The target was an antibiotic biosynthesis monooxygenase from Gammaproteobacteria.

Target sequence: MLTIMATLKVKPEYLSEYLLLAKELTRETFGKRKGCLAYSFLQQRDNPTQFVLYEQWDSQDTLNHHIQWLIEKLGPAKPDGFLPQKLMDMYQDGHVNYYRVME

Starting nanobody, numbered sequentially along the chain: QVQLVESGGGLVQPGGSLRLSCAASGFNIDNLSMNWYRQVPGQGLEWVTSISLVDFLKYADSVKGRFTVSRDNPKSTVSLQMNSLKPEDTGVYYCMAYSDLDQKDKHWGQGTQVTVSS

Computed backbone of the complex, before any changes:
């Protein structure tokens, strides 16, 4: 199981478009994509361009299939990239961390 | 101090094999994409292969089936196994680390020479 937190800063000029995209991706991913256990965009209350994307996938393979679907939906990655470049262009910066769920 | 250091280059005959290594120090590669590029004499910098933070692999067509990239996060290393080497694989091979989400902060190694010649 993969647990992922992406901390994302959206460029202000893309904020309106990003909000619509985040809602669409949530609708099409959570409860729909094979192996998706969690998929939520979280907007910071007092900083509207700051987001966290919280994801859980049952395997690396199901996450990889989802990333390929994102490429089909949103366009290609750069050769040395793995995510749709059009989506990456909406971010000012960000980073991704993997977590283990503690019991 | 943040560094990437490549090793394992050398002289090899056509059809031979080499294994390149890229060691990171001063930072953690666990959440970074790792890449190999090569500088071929008389040509520009050419992308060779990439491995994502979740081990998704991409290869340039010219090396697919012959080269294998892998990563060992506990050891902070990335490896490139190069089989069936050809003279056109000759060049300086560079390791590069970055995140798709921070594409302006790329960390490059110094390079290691690979020479494929009779």
């Amino acid at each position: 199981m993969l647990t992922i937190m992406a901390t994302l800063k959206v460029k202000p000029e893309y904020l309106s478009e990003y909000l619509l995209l985040a809602k669409e991706l949530t609708r099409e991913t959570f409860g729909k994509r094979k192996g998706c256990l969690a998929y939520s965009f979280l907007q910071q209350r007092d900083n509207p361009t700051q987001f966290v994307l919280y994801e859980q996938w049952d395997s690396q393979d199901t996450l990889n299939h989802h990333i390929q679907w994102l490429i089909e939906k949103l366009g290609p990655a750069k050769p040395d990239g793995f995510l749709p470049q059009k989506l990456m262009d909406m971010y000012q910066d960000g980073h991704v961390n993997y977590y283990r769920v503690m019991e | 101090q943040v560094q990437l250091v490549e090793s394992g280059g050398g002289l090899v005959q056509p059809g031979g094999s080499l294994r390149l290594s890229c060691a990171a120090s001063g930072f953690n590669i666990d959440n970074l994409s790792m890449n190999w590029y090569r500088q071929v004499p008389g040509q520009g910098l050419e992308w060779v292969t990439s491995i994502s933070l979740v081990d998704f692999l991409k290869y340039a067509d010219s090396v697919k089936g012959r080269f294998t990239v892998s990563r060992d996060n506990p050891k902070s290393t990335v490896s490139l196994q190069m089989n069936s080497l050809k003279p056109e694989d000759t060049g300086v091979y560079y390791c590069m680390a970055y995140s798709d989400l921070d594409q302006k902060d790329k960390h490059w190694g110094q390079g290691t020479q690979v020479t494929v010649s009779s």

Every structure and every effect on binding described here was predicted by computation, not measured.

## Mutant 1: L53→F

The binder mutation L53→F was predicted to be harmless but no improvement, so the starting design remained the incumbent. Leucine in CDR2 had rested against target V96 and Y98, whereas phenylalanine met only Y98. Binder N31 gained contact with that tyrosine as binder V54 lost it, suggesting that packing was merely redistributed.

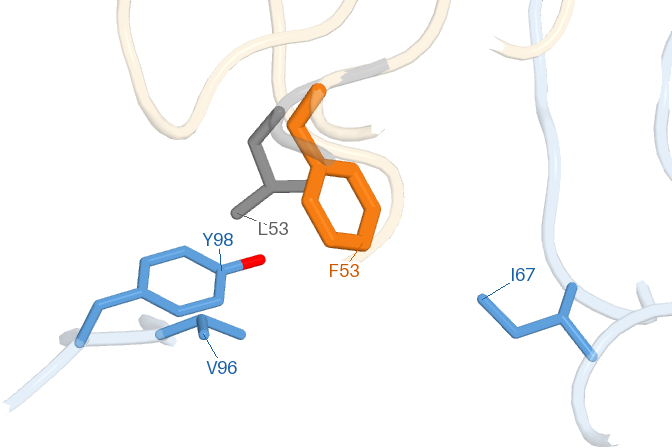
L53→F near target I67, V96 and Y98, with the old side chain gray, the new one orange and target residues blue. Each close-up shows one of several predicted models, with close polar atoms joined by dashes; the text goes by what most predictions agree on, which may be fewer bonds.

## Mutant 2: I51→W

With I51→W, predicted affinity fell, and isoleucine was kept. This CDR2 residue had only grazed target F82, and the mutant could not be placed reliably on the target. So marginal a contact does not explain the loss, although tryptophan's bulk may have disturbed the loop.

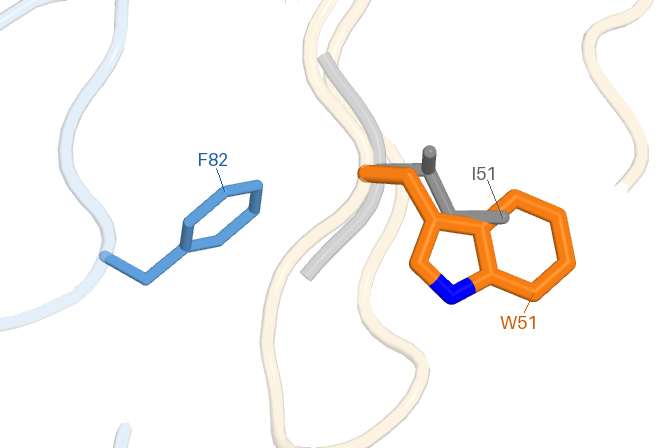
I51→W beside target F82, with the mutant superimposed on the earlier pose.

## Mutant 3: K58→Q

The K58→Q mutant ranked higher and became the incumbent. Lysine in CDR2 had hydrogen-bonded to the target backbone at K78, P79 and G81 while leaning on P79 and F82. Glutamine kept only the bonds to P79 and G81, but binder S50 gained a bond to the same loop and binder N35 reached target D80. A shorter, neutral side chain may have let its neighbours settle more favourably.

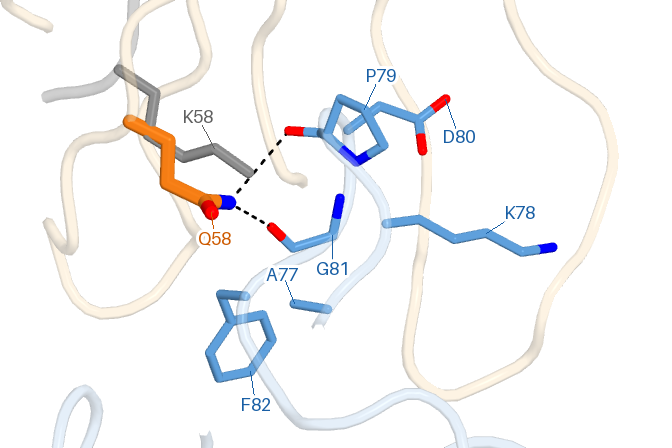
K58→Q against the target loop from A77 to F82.

## Mutant 4: Q58→S

Q58→S was predicted to be harmful and was discarded. Glutamine had bonded to the backbone of target P79 and G81, while serine yielded no dependable binding arrangement. Serine was probably too short to span a gap that both lysine and glutamine could bridge.

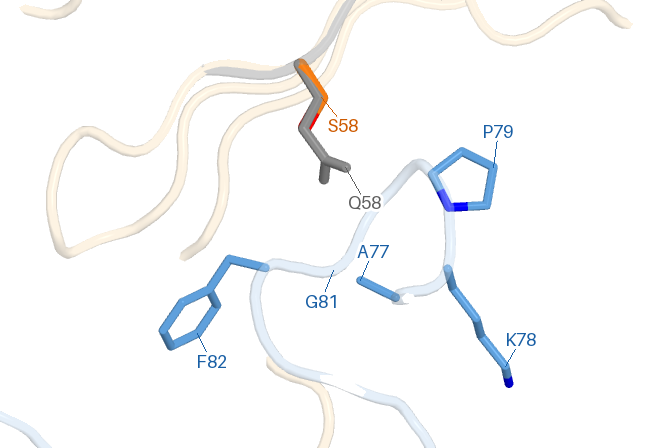
Q58→S overlaid on the earlier pose, near target K78, P79, G81 and F82.

## Mutant 5: N31→Q and Q103→R

Together, N31→Q and Q103→R strengthened the modelled interaction, and both were carried forward. In CDR1, glutamine preserved the contact with target H95 and the bond to the V96 backbone, exchanging packing against V96 for a hydrogen bond to N97. In CDR3, arginine extended hydrogen bonding from the backbone of target M88 to that of Y91 and Q92, despite approaching the positive target K11. Longer polar side chains plausibly improved reach, but neither mutation was tested alone.

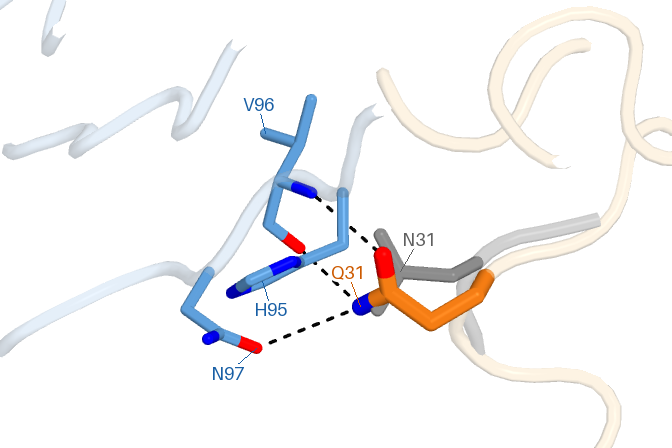
N31→Q alongside target H95, V96 and N97.

## Mutant 6: L53→F and D102→R

Combining L53→F with D102→R gave a mutant that ranked far lower and was dropped. Phenylalanine retained leucine's contacts with target F82 and V96, and CDR3 position 102 only skimmed the target strand around D93 and G94 in either form. Elsewhere, binder Q31 lost target H95, and binder V54 lost its backbone bond to target Y98. The earlier neutrality of L53→F casts suspicion on the charge reversal, though that result came from a different incumbent.

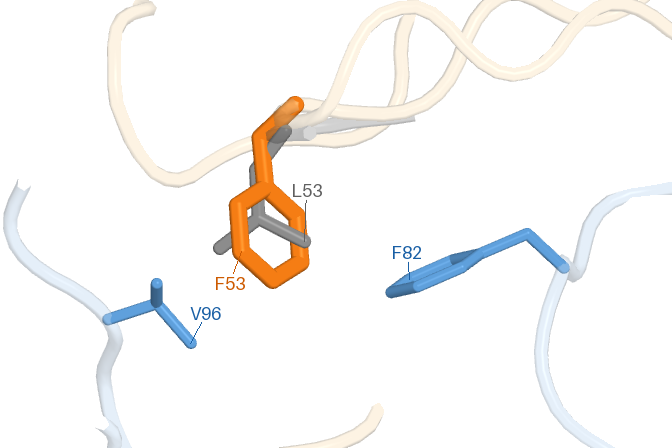
L53→F with target F82 and V96.

## Mutant 7: F56→Y

Predicted affinity fell sharply with F56→Y, leaving the incumbent in place. The CDR2 phenylalanine had nestled among target N64, I67, I71 and F82, but tyrosine made no persistent contact. The binder shifted, and its Q31 left target H95, V96 and N97 for Q60 and Y98. This largely nonpolar patch probably accommodated the hydroxyl poorly, since burying a polar group without a partner is costly.

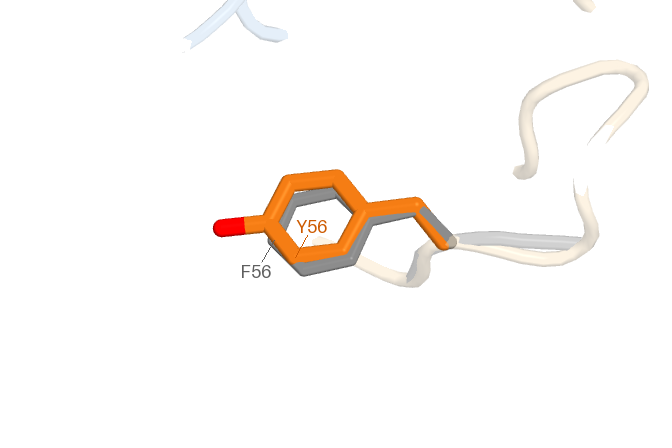
F56→Y, with the old binder superimposed on the new pose.

## Mutant 8: Y98→I and L101→F

The mutant carrying Y98→I and L101→F in CDR3 was predicted to bind far better and took over as incumbent. Binder position 98 only brushed target D80 before and after. At 101, leucine had contacted target M88 and G94; phenylalanine added L8, Y91 and D93, although a backbone bond to G94 disappeared. Broader burial of the ring is the likeliest explanation, but the pairing prevents assigning it the credit.

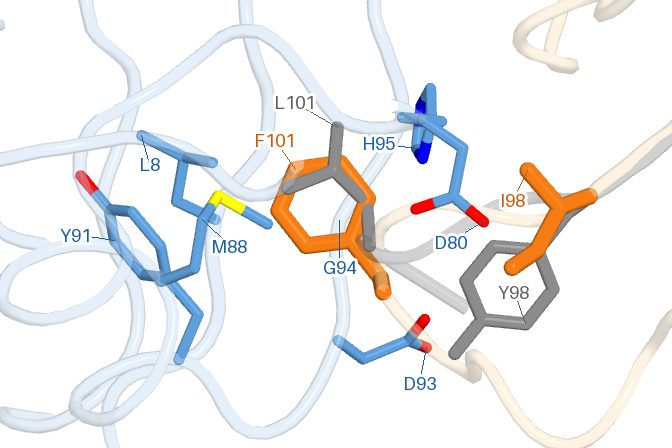
L101→F and Y98→I among target L8, D80, M88, Y91, D93 and G94.

## Mutant 9: F56→Y and R103→G

F56→Y with R103→G was predicted to be very harmful, and neither was retained. This time tyrosine stayed against target N64, I67 and F82, losing only I71. Glycine removed the salt bridge to target D80 and the contact with K78 that arginine made in the incumbent. Either change could have contributed, and tyrosine had already fared badly alone.

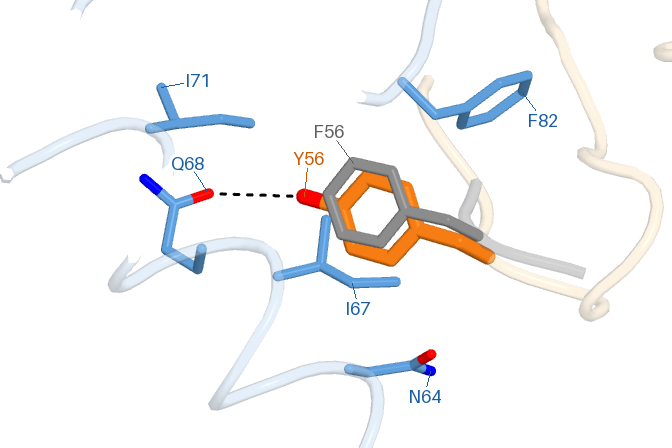
F56→Y amid target N64, I67, Q68, I71 and F82.

## Mutant 10: Q31→N and F56→I

The modelled interaction became much weaker with Q31→N and F56→I, so the incumbent stood. Isoleucine reduced the ring's extensive packing to a glancing contact with target I71. The binder moved, and its residue 31 traded target H95, V96 and N97 for Q60 and Y98. Hydrophobicity alone may not suffice at 56, although the reversion at 31 confounds that reading.

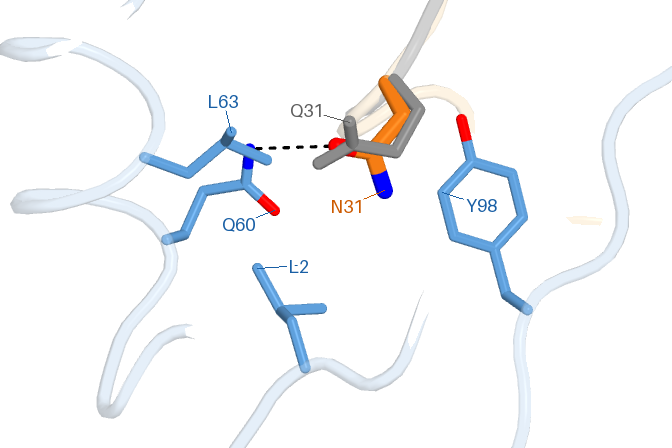
Q31→N near target L2, Q60, L63 and Y98, with the old binder overlaid on the new pose.

## Mutant 11: S52→A and F56→S

The pair S52→A and F56→S ranked lower and was set aside. Alanine at CDR2 position 52 touched target F82 as serine had. Serine at 56 also reached F82 but relinquished the target helix at N64, I67 and I71, while binder Q58 lost its hydrogen bonds. New packing by binder Q31 and V54 apparently did not compensate.

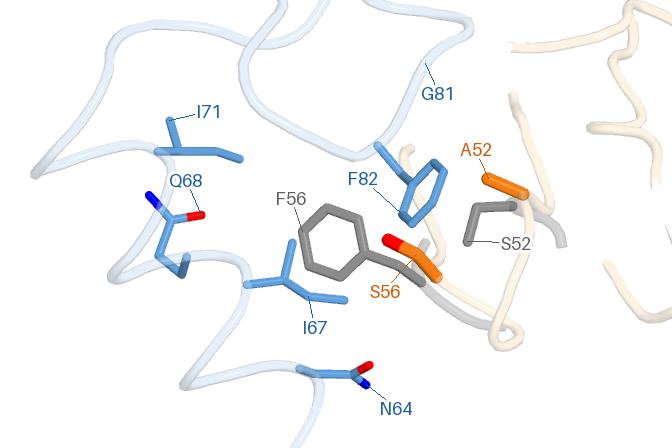
F56→S and S52→A facing target N64, I67, I71 and F82.

## Mutant 12: Q58→L and I98→P

With Q58→L and I98→P, the nanobody was predicted to bind far worse, and both mutations were rejected. No trustworthy pose emerged. Leucine cannot reproduce glutamine's side-chain bonds to target P79 and G81, and proline, replacing a residue that scarcely met target D80, may have distorted CDR3. Their effects could not be separated.

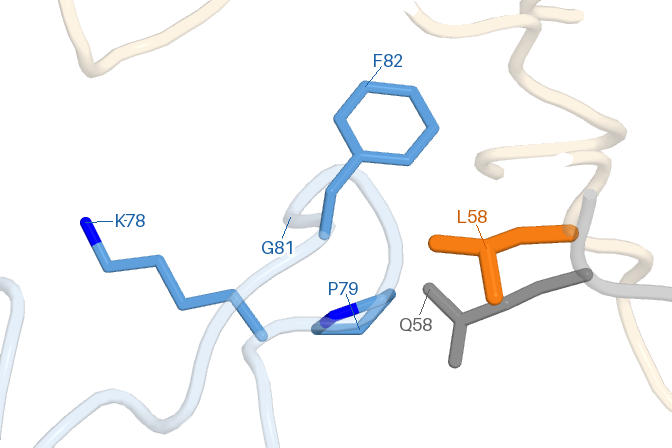
Q58→L beside target K78, P79, G81 and F82.

## Mutant 13: F101→D

F101→D caused a large drop in predicted affinity, and phenylalanine stayed. The ring had lain against target L8, M88, Y91, D93 and G94, whereas the mutant's placement was uncertain. A small carboxylate presumably suited this partly hydrophobic surface much less than leucine or phenylalanine did, and target D93 may have repelled it.

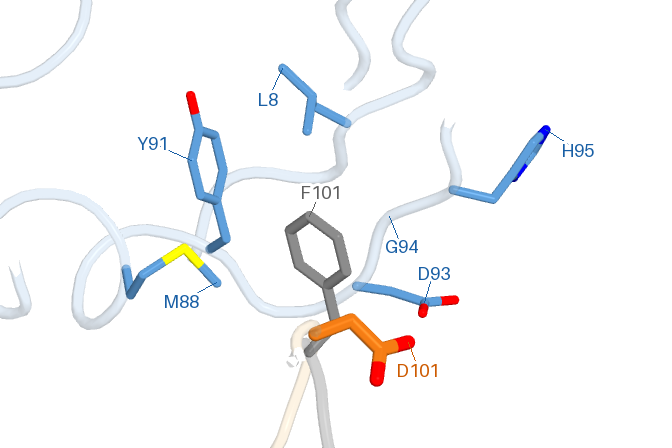
F101→D superimposed on the earlier pose, near target L8, M88, Y91, D93 and G94.

## Mutant 14: Q31→H and S52→W

Introducing Q31→H and S52→W greatly weakened the modelled interaction, and the incumbent was unchanged. Histidine still touched target H95 but lacked glutamine's bonds to V96 and N97. Tryptophan reached beyond target F82 to A77, P79 and G81, yet binder F56 lost target I71 and binder Q58 lost its bond to P79. The large ring may have gained its contacts at its neighbours' expense, though the losses at 31 could also be responsible.

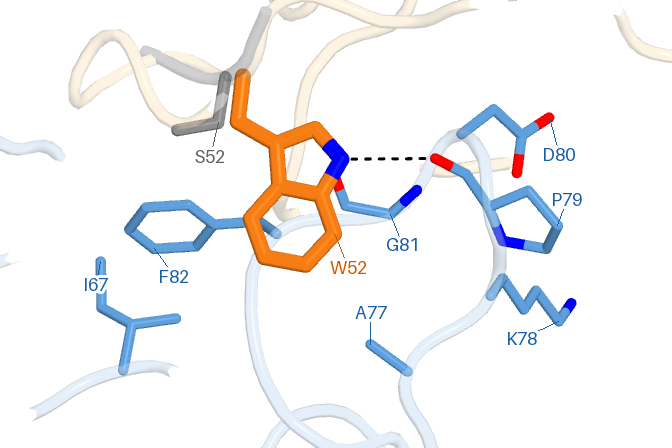
S52→W with target I67 and the loop from A77 to F82.

## Mutant 15: D100→Y

D100→Y was predicted to be helpful and entered the incumbent. Aspartate in CDR3 had contacted target F82, and tyrosine covered G81 as well. Binder S33 and I98 engaged target D80, although binder Y37 lost its bond there and F101 lost target L8. An uncharged ring probably fitted this loop better than a carboxylate near the acidic D80.

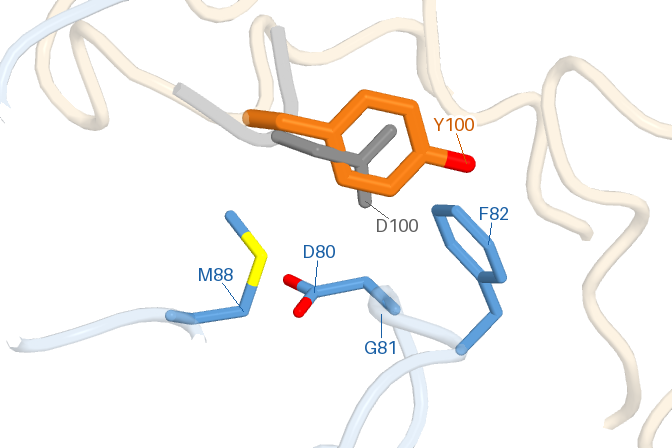
D100→Y near target D80, G81, F82 and M88.

## Mutant 16: Y100→K

The Y100→K mutant ranked far lower, so tyrosine was retained. Lysine held on to target F82 but not G81, and binder V54 no longer packed against target Y98, although binder F101 regained target L8. These modest changes hardly explain so large a fall, but the site appeared to prefer an aromatic ring to either charge.

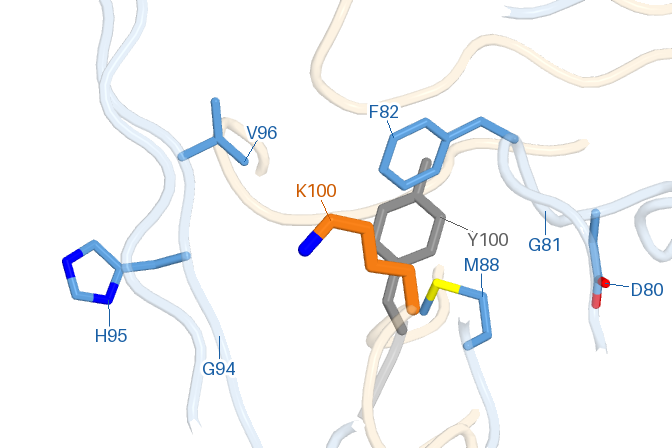
Y100→K with target D80, G81, F82, M88 and G94 to V96.

## The final design and the target's preferences

The best design overall was mutant 15, which carried N31→Q, K58→Q, Y98→I, D100→Y, L101→F and Q103→R. It was predicted to bind far better than the starting nanobody, through a confidently modelled interface.

Final sequence: QVQLVESGGGLVQPGGSLRLSCAASGFNIDQLSMNWYRQVPGQGLEWVTSISLVDFLQYADSVKGRFTVSRDNPKSTVSLQMNSLKPEDTGVYYCMAISYFDRKDKHWGQGTQVTVSS

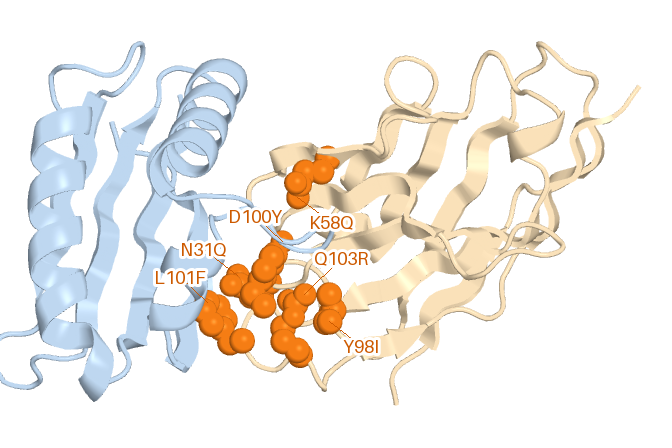
The final complex, with the target pale blue, the binder pale orange and side chains that differ from the start as orange spheres.

The predictions favoured a binder whose interface rested on aromatic side chains: F56 between the target's N64–I71 helix and F82, Y100 over target G81 and F82, and F101 against target M88, Y91, D93 and G94. Around these, they favoured polar residues long enough to reach exposed backbone, with Q58 bonding to the target's K78–G81 loop and Q31 to target V96. Binder R103 formed a salt bridge with target D80, although it, like Q31, I98 and F101, was adopted only as part of a pair.

On the binder, the predictions argued against a hydroxyl on the ring at 56, serine at 58, tryptophan at 51, either charge at 100 and aspartate at 101. Less directly, the double mutants favoured keeping the ring at 56, a small residue at 52 and hydrogen bonding at 58, while avoiding proline at 98 and arginine at 102.